# Editing an antibody Fv, variant by variant

The target is a Pseudomonadota protein annotated as "RNA signal recognition particle 4.5S RNA", possibly one domain of it: MSYVWGFLVAVPEENKAAYIESAGKSWPLFRDYGATAHWECWEEDVPEGEVTSFPMAVKREPGEKVVFSWVVFPDKATATRCHESFGNDRRWDDLSMPFDGKRMVYGYFDQVFAQTA

The starting Fv, numbered sequentially along each chain: VH: DVQLQESGPSLVKPSQTLSLTCSVTGDDIFWRSSSWIRKFPGNRLEYMGYVFLEEYTNYNPSLKSRISITRDTSKNQYYLDLNSVTTEDTATYYCANGHLRYWGQGTLVTVSA VL: DIVLTQSPATLSVTPGNSVSLSCRASQSVSNNLHWYQQKSHESPRLLIKFASERESGIPSRFSGSGSGTDFTLSINSVETEDFGMYFCQQGYELPITFGGGTKLEIK

Predicted starting complex, target first:
């Protein structure tokens, strides 16, 4: 059973290259803590919504794009160690955060269904 | 430039609570590990603990239920409360941010009757 | 708790000479060992992170080496502004701990 850390961020479009660079630098850290996959998905065609939406969830502002992302772990214990490292491991401080972190939405999920072609 | 400044009383009586504030400029503490460290007479440093995202805390077991570290990200400040102090808590108290990358100047706190 | 033992407690050196400061851990800390400088009436300054990585803005005369339990901070051609206290710190296991320090002083 896989365990997923999922997150949404609102990133200024001019910061796309910096965001991708930071994601690339973050992967060795996630891998060191046992992550098995990392996905970063930039907004392409995201509905504005009426009741709710991805843009509403992150309070997206003019000039920003939503990034839909997740990191996969083999189990909860592994993911928990990685989460705790955000407060303990100085290597995370070397990453730029080219977005407003206070509007970041995140959480942990059990992977209840998965198929690949 | 990141700057940290400790503030609070320099003298506290035994059994009281020591309360200190760290004010941070030049960096947003929201995504940072915000720590307190103290240096005893004789240059021995002791890591006290930190507060992080979602107000997660981790404290040195030696301080256990006596310590509380909290923050107010809207003021870019974080706080130390140390309960039931004794003369053995006399030390210079430092705040540090970014996993001990940036330190304040330190404030001497004397615990005496 | 992981105990860090620094030696010597005091090191006297003539400016221009090179020195090495030792930090030994009571158990392996891998490369999670960091070095700080603290001059009189100043805040600690991070010099070396992860045993050997120099912090931005730190002169190249400072270097670190070691892994596991034995670590060394080297200062090549000591300058007058280098005198002060030096601490090692491990971040491998909570609680974070510090060494007792080495005082670098003018001979």
């Amino acid at each position: 059973m896989s365990y997923v850390w999922g997150f949404l961020v609102a990133v200024p479009e001019e910061n796309k290259a910096a965001y991708i660079e930071s994601a690339g630098k973050s992967w060795p850290l996630f891998r060191d803590y046992g992550a098995t996959a990392h996905w970063e998905c930039w907004e392409e065609d995201v509905p504005e919504g009426e009741v709710t939406s991805f843009p509403m969830a992150v309070k997206r502002e003019p000039g920003e794009k939503v990034v839909f992302s997740w990191v996969v772990f083999p189990d909860k214990a592994t993911a928990t160690r990685c989460h705790e490292s955000f407060g303990n491991d100085r290597r995370w401080d070397d990453l730029s955060m080219p977005f407003d972190g206070k509007r970041m939405v995140y959480g942990y999920f059990d992977q209840v269904f998965a198929q690949t072609a | 430039d990141v700057q940290l400044q400790e503030s609070g009383p320099s003298l506290v009586k035994p059994s009281q609570t020591l309360s200190l504030t760290c004010s941070v400029t030049g960096d947003d503490i929201f995504w940072r590990s915000s720590s307190w460290i103290r240096k005893f007479p004789g240059n021995r440093l002791e890591y006290m603990g930190y507060v992080f995202l979602e107000e997660y805390t981790n404290y040195n077991p030696s301080l256990k239920s006596r310590i509380s570290i909290t923050r107010d990200t809207s003021k870019n400040q974080y706080y130390l409360d140390l309960n039931s102090v004794t003369t053995e808590d006399t030390a210079t108290y430092y705040c540090a941010n970014g996993h001990l990358r940036y330190w304040g100047q330190g404030t001497l706190v004397t615990v005496s009757a | 708790d992981i105990v860090l033992t620094q030696s010597p407690a005091t090191l006297s050196v003539t400016p221009g000479n090179s020195v090495s400061l030792s930090c030994r851990a009571s158990q392996s800390v891998s490369n999670n060992l960091h070095w700080y400088q603290q001059k009189s009436h100043e805040s600690p300054r991070l010099l070396i992170k992860f045993a050997s990585e120099r912090e931005s803005g730190i002169p190249s005369r400072f270097s670190g080496s070691g892994s596991g339990t034995d670590f060394t901070l080297s200062i090549n051609s000591v300058e007058t502004e280098d005198f002060g206290m030096y601490f090692c710190q491990q971040g491998y296991e909570l609680p974070i701990t510090f060494g007792g320090g080495t005082k670098l002083e003018i001979k």

All structures and binding effects here are predicted by computation, not measured at the bench.

Variant 1. We begin with proline in place of VH Trp31 and methionine in place of VH Arg32, and get a poorer predicted binder. In the starting design, our baseline, the tryptophan rests on target Met97 and Met104, and the arginine forms a salt bridge with target Asp93. The variant has no reliable docking position, and either loss could be responsible.

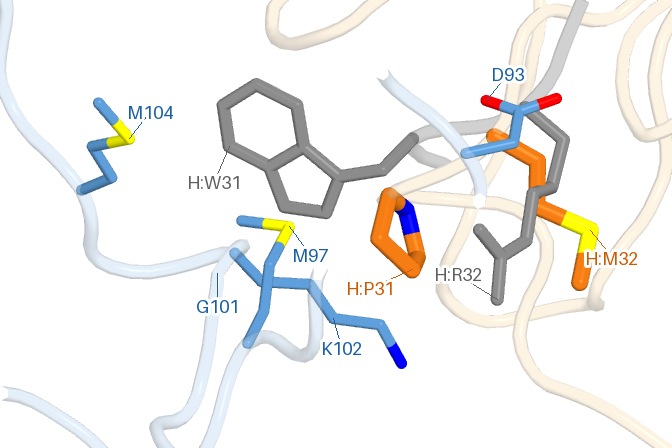
Proline at VH 31 and methionine at VH 32 near target Asp93, Met97 and Met104, with old side chains gray, new ones orange and target residues blue. The close-ups each come from a single predicted structure, whose polar contacts are dashed; a bond that most other predictions lack is treated as absent in the text.

Variant 2. Glutamine in place of VH Phe30, with leucine in place of VH His99, makes a poorer predicted binder. The phenylalanine lies against target Gly101 and Lys102, while the histidine, in CDR-H3, hydrogen-bonds to target Asp93 and the backbone from Phe86 to Asn88. Leucine's side chain cannot make such bonds, though with no dependable model we cannot separate the edits.

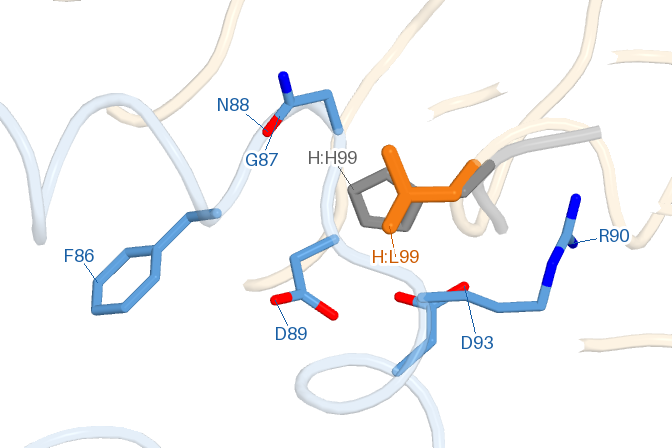
Leucine at VH 99 beside target Phe86 through Arg90 and Asp93.

Variant 3. Now take asparagine in place of VH His99. This is a better predicted binder, and it becomes the baseline. Asparagine keeps contact with target Asn88 and Arg90, bonds to the backbone of Asp89, and uses its own backbone to bond with Arg90 and Asp93. A compact amide seems to suit this polar stretch.

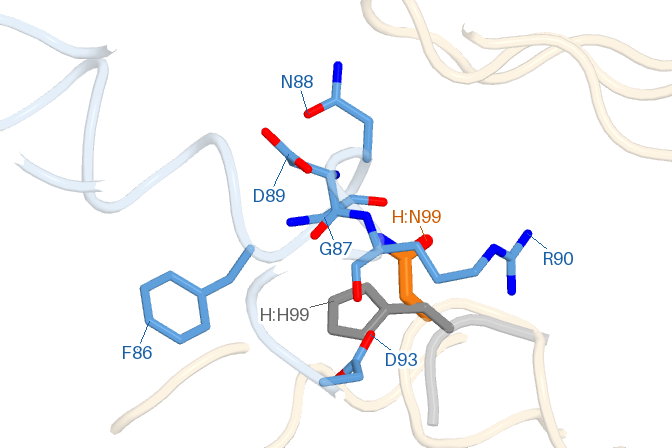
Asparagine at VH 99 beside target Phe86 through Arg90 and Asp93.

Variant 4. With tyrosine in place of VH Phe30, we have a poorer predicted binder. The ring still meets target Gly101 and Lys102, and tyrosine even adds a hydrogen bond to the Gly101 backbone. The contacts leave the drop unexplained.

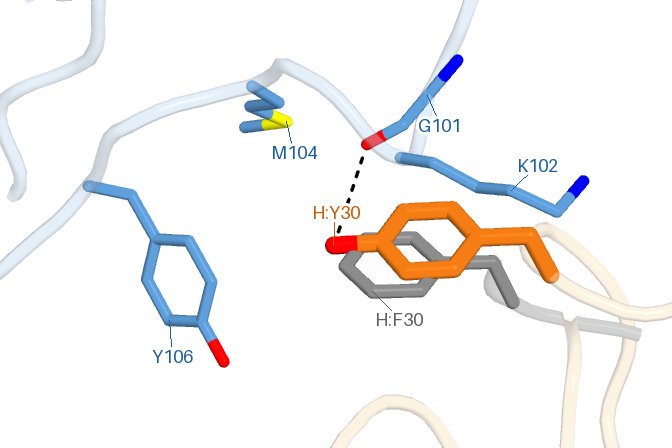
Tyrosine at VH 30 near target Gly101 and Lys102.

Variant 5. Here VH receives aspartate in place of Phe52, methionine in place of Leu53 and asparagine in place of Gly98. The result is a poorer predicted binder. Position 52 trades packing on target Phe86 for a hydrogen bond to His83, position 53 moves from target Tyr106 to Phe86, and position 98 stays peripheral. VH Glu54 gains bonds to target Trp5 and His83, but VL Lys49 leaves target Arg90. No single edit can be blamed.

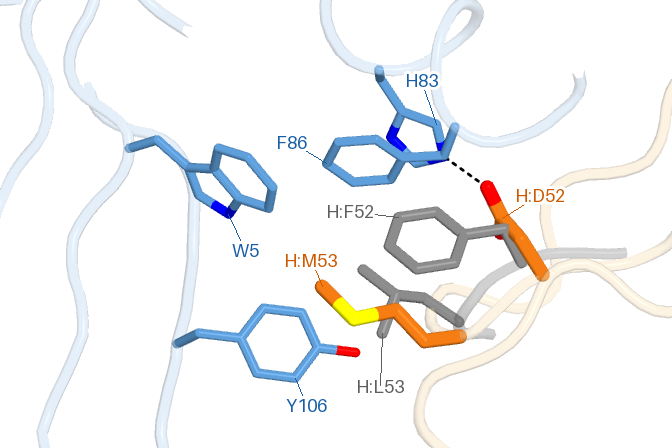
Aspartate at VH 52 and methionine at VH 53 near target His83, Phe86 and Tyr106.

Variant 6. Glycine in place of VH Arg32 and tyrosine in place of VL Phe50 give a much poorer predicted binder. In this baseline the arginine only grazes the target, while the phenylalanine lies against target Arg90 and Arg91. Glycine might loosen CDR-H1, or the hydroxyl might fit badly, but the complex is too uncertain to tell.

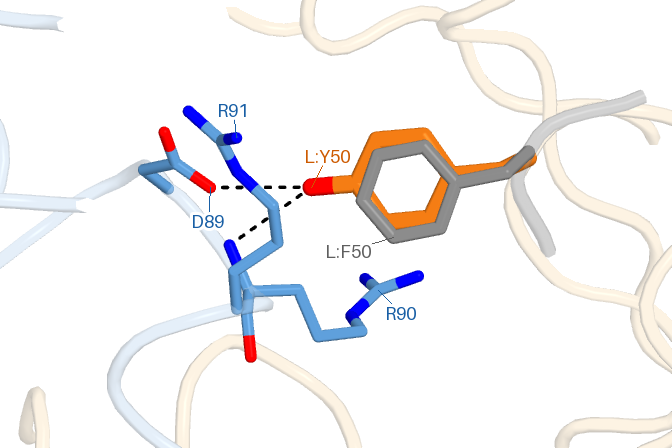
Tyrosine at VL 50 near target Asp89, Arg90 and Arg91.

Variant 7. Next come leucine in place of VH Phe30, threonine in place of VH Tyr50 and glutamate in place of VL His34. Together they make a poorer predicted binder. Glutamate gains a salt bridge to target Arg90. However, leucine loses target Gly101, and threonine loses the bond to the target Glu84 backbone and hardly reaches Gly87. Shrinking two aromatics may cost more than the charge pair returns.

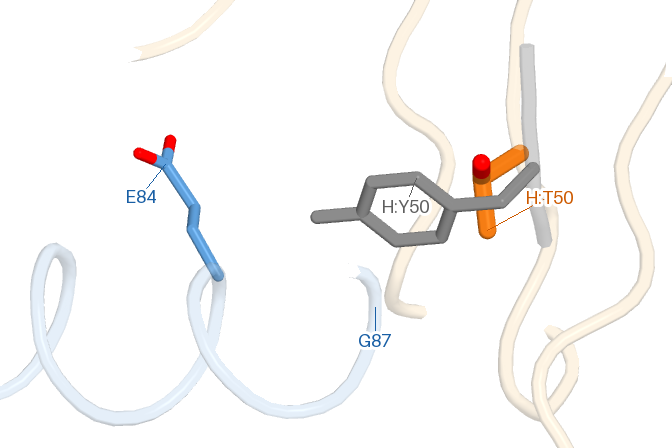
Threonine at VH 50 near target Glu84 and Gly87.

Variant 8. In VH we put valine in place of Ser33, aspartate in place of Phe52 and phenylalanine in place of Glu54. This is a better predicted binder, and all three edits enter the baseline. The glutamate scarcely reached target Tyr106, whereas the new ring nestles among target Trp5, Phe7, His83, Phe86, Met104 and Tyr106. Valine packs against target Phe86 and Gly87, and aspartate bonds to His83. Filling that largely aromatic patch is a plausible reason for the gain, though no edit is tested alone.

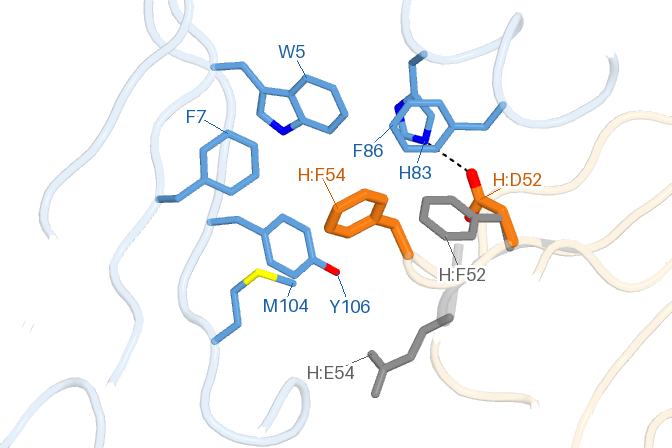
Phenylalanine at VH 54 and aspartate at VH 52 among target Trp5, Phe7, His83, Phe86, Met104 and Tyr106, with the old binder laid onto the new pose.

Variant 9. Aspartate in place of VL Tyr92 is neither a better nor a poorer predicted binder, so the baseline stands. This CDR-L3 position bonded to target Asn88 through its backbone and now only brushes it. Neither the bond nor the ring appears essential.

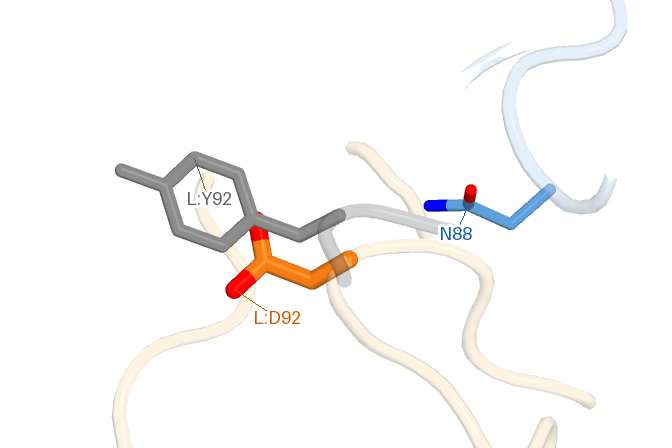
Aspartate at VL 92 beside target Asn88.

Variant 10. Consider asparagine in place of VH Phe30, aspartate in place of VH Tyr50 and glutamine in place of VH Asp52. We get a far poorer predicted binder. Position 30 loses target Lys102, position 50 loses its bond to the target Glu84 backbone, and position 52 swaps its bond to target His83 for contact with Phe86. VH Phe54 and Asn99 also lose hold of Phe86, so the damage seems to spread.

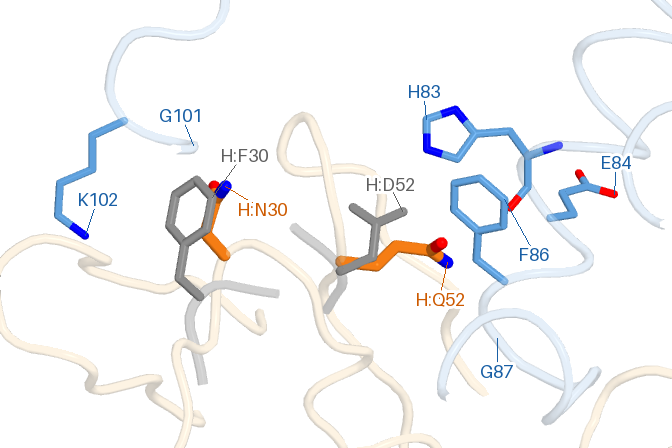
Asparagine at VH 30 and glutamine at VH 52 near target His83, Phe86, Gly101 and Lys102.

Variant 11. Glutamate in place of VL Phe50 leaves an about equally good predicted binder, and we keep the baseline. Packing against target Arg90 and Arg91 disappears, and the new charge sits near the similarly negative target Asp89. The contacts do not explain this tolerance.

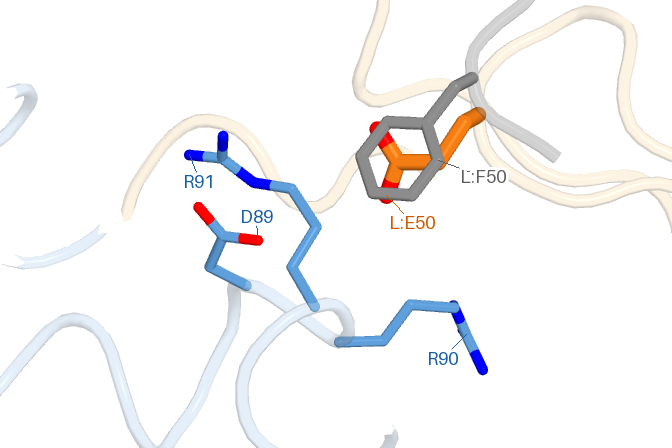
Glutamate at VL 50 near target Asp89, Arg90 and Arg91.

Variant 12. We combine tyrosine in place of VH Phe30, alanine in place of VH Arg101 and serine in place of VL Asn32. As a predicted binder, this is level with the baseline, which stays. Tyrosine again bonds to the target Gly101 backbone, and the other edits remove only glancing contacts. Since tyrosine alone was unfavorable earlier, its companions or the newer baseline may offset it.

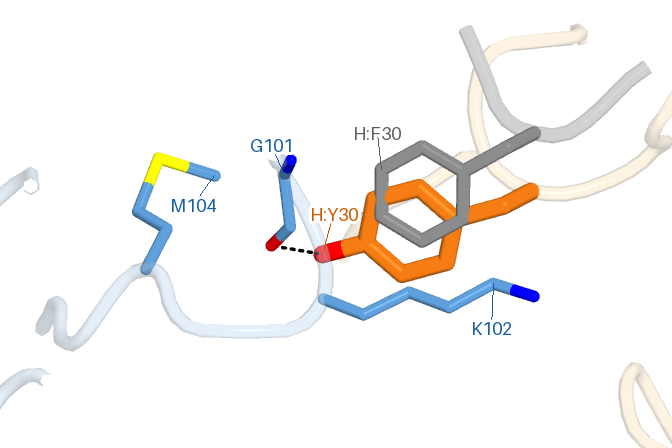
Tyrosine at VH 30 near target Gly101, Lys102 and Met104.

Variant 13. VH now takes serine in place of Asn58, arginine in place of Gly98 and histidine in place of Asn99. The outcome is a comparable predicted binder, and nothing is carried forward. Positions 58 and 98 contribute little contact before or after. Histidine keeps the bonds to target Arg90 and the Phe86 backbone, and exchanges one to the Asp89 backbone for one to Asp93. Asparagine's earlier advantage may therefore depend on its surroundings.

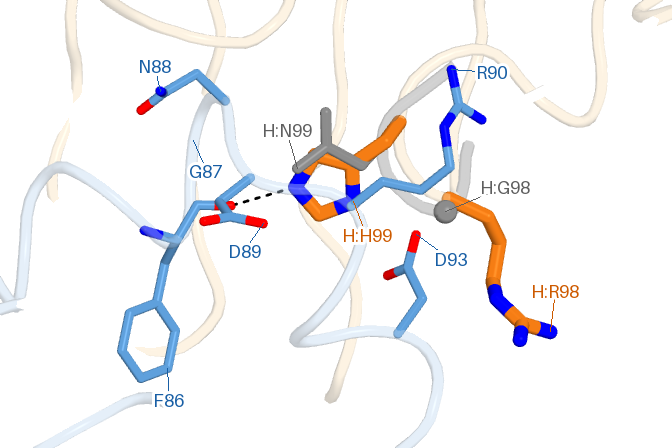
Histidine at VH 99 and arginine at VH 98 near target Phe86 through Arg90 and Asp93.

Variant 14. Methionine in place of VH Leu53 and leucine in place of VH Arg101 yield a better predicted binder, our new baseline. Methionine packs against target Phe86 as its predecessor did, position 101 stays at the fringe of target Arg90, and VH Trp31 regains target Met104. A flexible methionine, or less positive charge near Arg90, might help, but the contacts do not settle it.

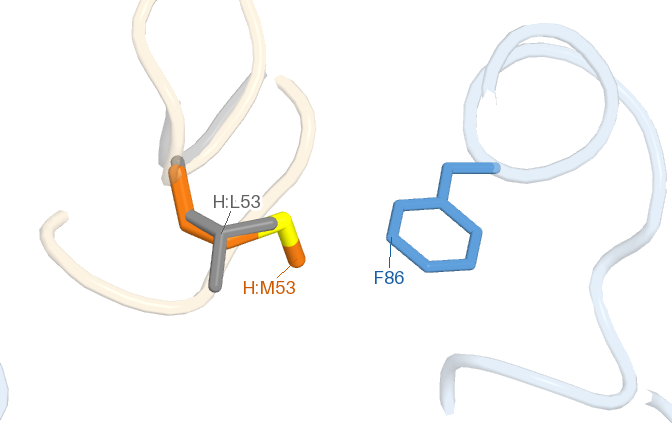
Methionine at VH 53 beside target Phe86.

Variant 15. Isoleucine in place of VL Val29 gives much the same predicted binder, so valine stays. Neither side chain makes lasting contact with the target, which probably explains why an extra carbon in CDR-L1 matters so little.

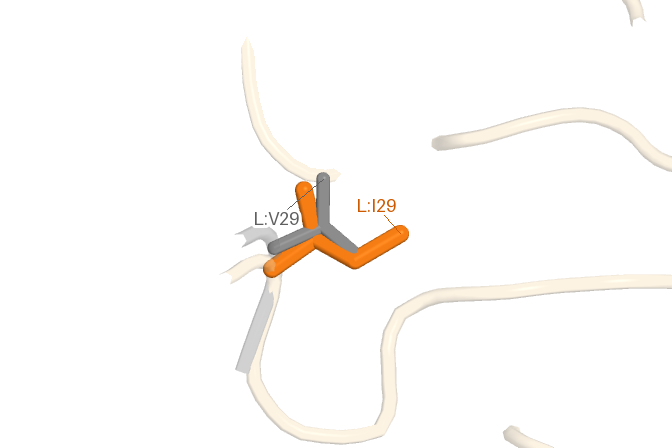
Isoleucine at VL 29, with no target residue close enough to draw.

Variant 16. With glutamate in place of VH Trp31 and serine in place of VH Asp52, the Fv is a much poorer predicted binder. Tryptophan covered target Met97, Phe99, Gly101 and Met104, while glutamate reaches only Met97. Serine drops the bond to target His83, and VH Tyr56 loses its bond to target Glu84. A charge likely suits the greasy patch badly, though both edits may contribute.

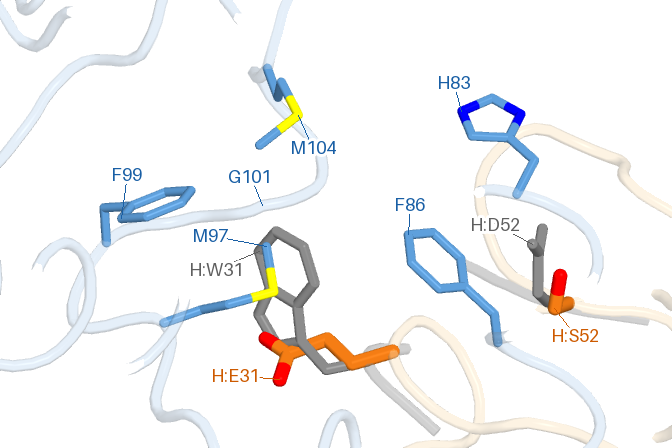
Glutamate at VH 31 and serine at VH 52 near target His83, Met97, Phe99 and Met104.

Variant 17. Asparagine in place of VH Phe54, serine in place of VH Gly98 and leucine in place of VL Gln89 produce a far poorer predicted binder. No trustworthy arrangement emerges. The glycine and glutamine had only faint contacts, so the chief suspect is removing the ring from the patch around target Trp5, Phe7 and Tyr106.

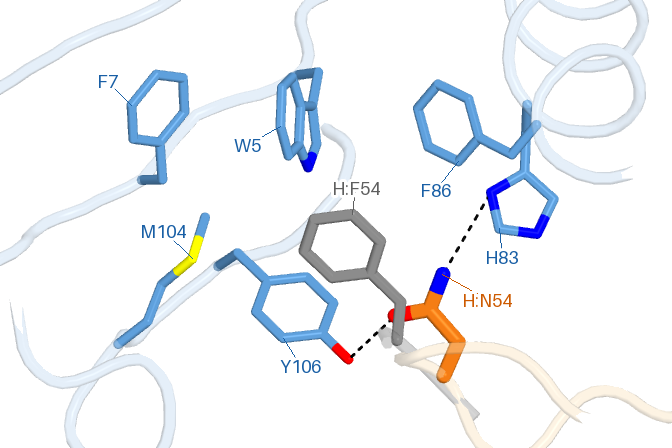
Asparagine at VH 54 near target Trp5, Phe7, Phe86 and Tyr106.

Variant 18. Methionine in place of VH Asn58 is a poorer predicted binder. The asparagine merely skimmed target Glu84, and methionine packs against it. Perhaps a nonpolar side chain shields that carboxylate from water without offering a bond in return.

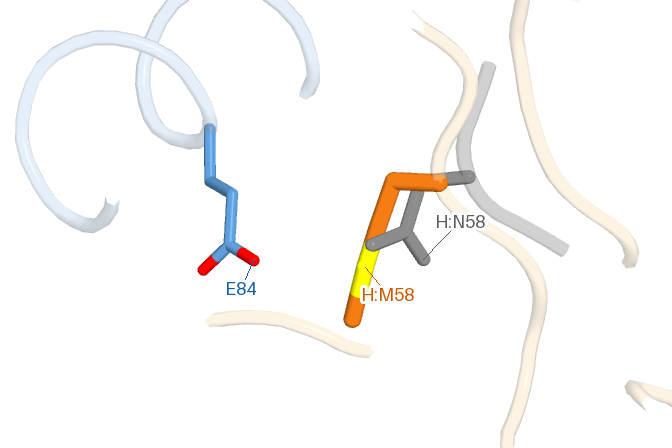
Methionine at VH 58 beside target Glu84.

The best design overall is variant 14, a far better predicted binder than the start, with a confidently modelled interface. It carries VH Val33, Asp52, Met53, Phe54, Asn99 and Leu101, with VL unchanged: VH: DVQLQESGPSLVKPSQTLSLTCSVTGDDIFWRVSSWIRKFPGNRLEYMGYVDMFEYTNYNPSLKSRISITRDTSKNQYYLDLNSVTTEDTATYYCANGNLLYWGQGTLVTVSA VL: DIVLTQSPATLSVTPGNSVSLSCRASQSVSNNLHWYQQKSHESPRLLIKFASERESGIPSRFSGSGSGTDFTLSINSVETEDFGMYFCQQGYELPITFGGGTKLEIK

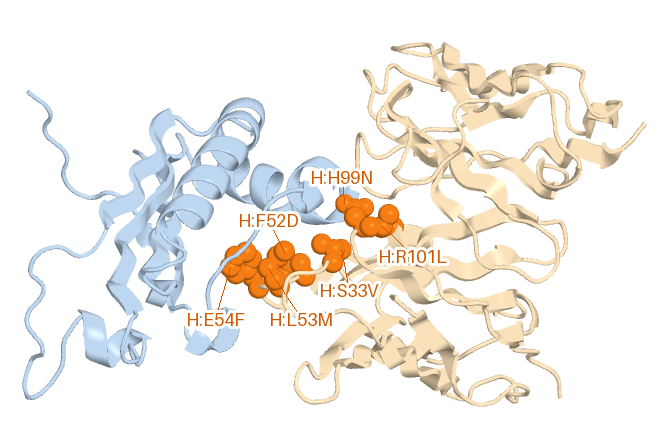
The final complex, target pale blue and binder pale orange, with side chains that differ from the start as orange spheres.

So what does this target want? The predictions favor large rings on its nonpolar surface: VH Phe54 in the patch around target Trp5, Phe7, Phe86 and Tyr106, VH Trp31 over target Met97 and Met104, and VH Phe30 against target Gly101 and Lys102. Small nonpolar VH Val33 and flexible VH Met53 fit beside target Gly87 and Phe86, respectively.

For the polar sites, they favor hydrogen-bonding partners: VH Asp52 for target His83, VH Tyr50 and Tyr56 for target Glu84, and asparagine or histidine at VH 99 for the stretch from target Phe86 to Asp93. VL surrounds target Asn88 and Arg90, and tolerates the single edits tried at its positions 29, 50 and 92.

The predictions argue against shrinking the aromatics at VH 30, 31, 50 and 54, though that evidence comes from combined edits, and against methionine at VH 58. An added hydrogen bond or salt bridge does not by itself guarantee a better predicted binder.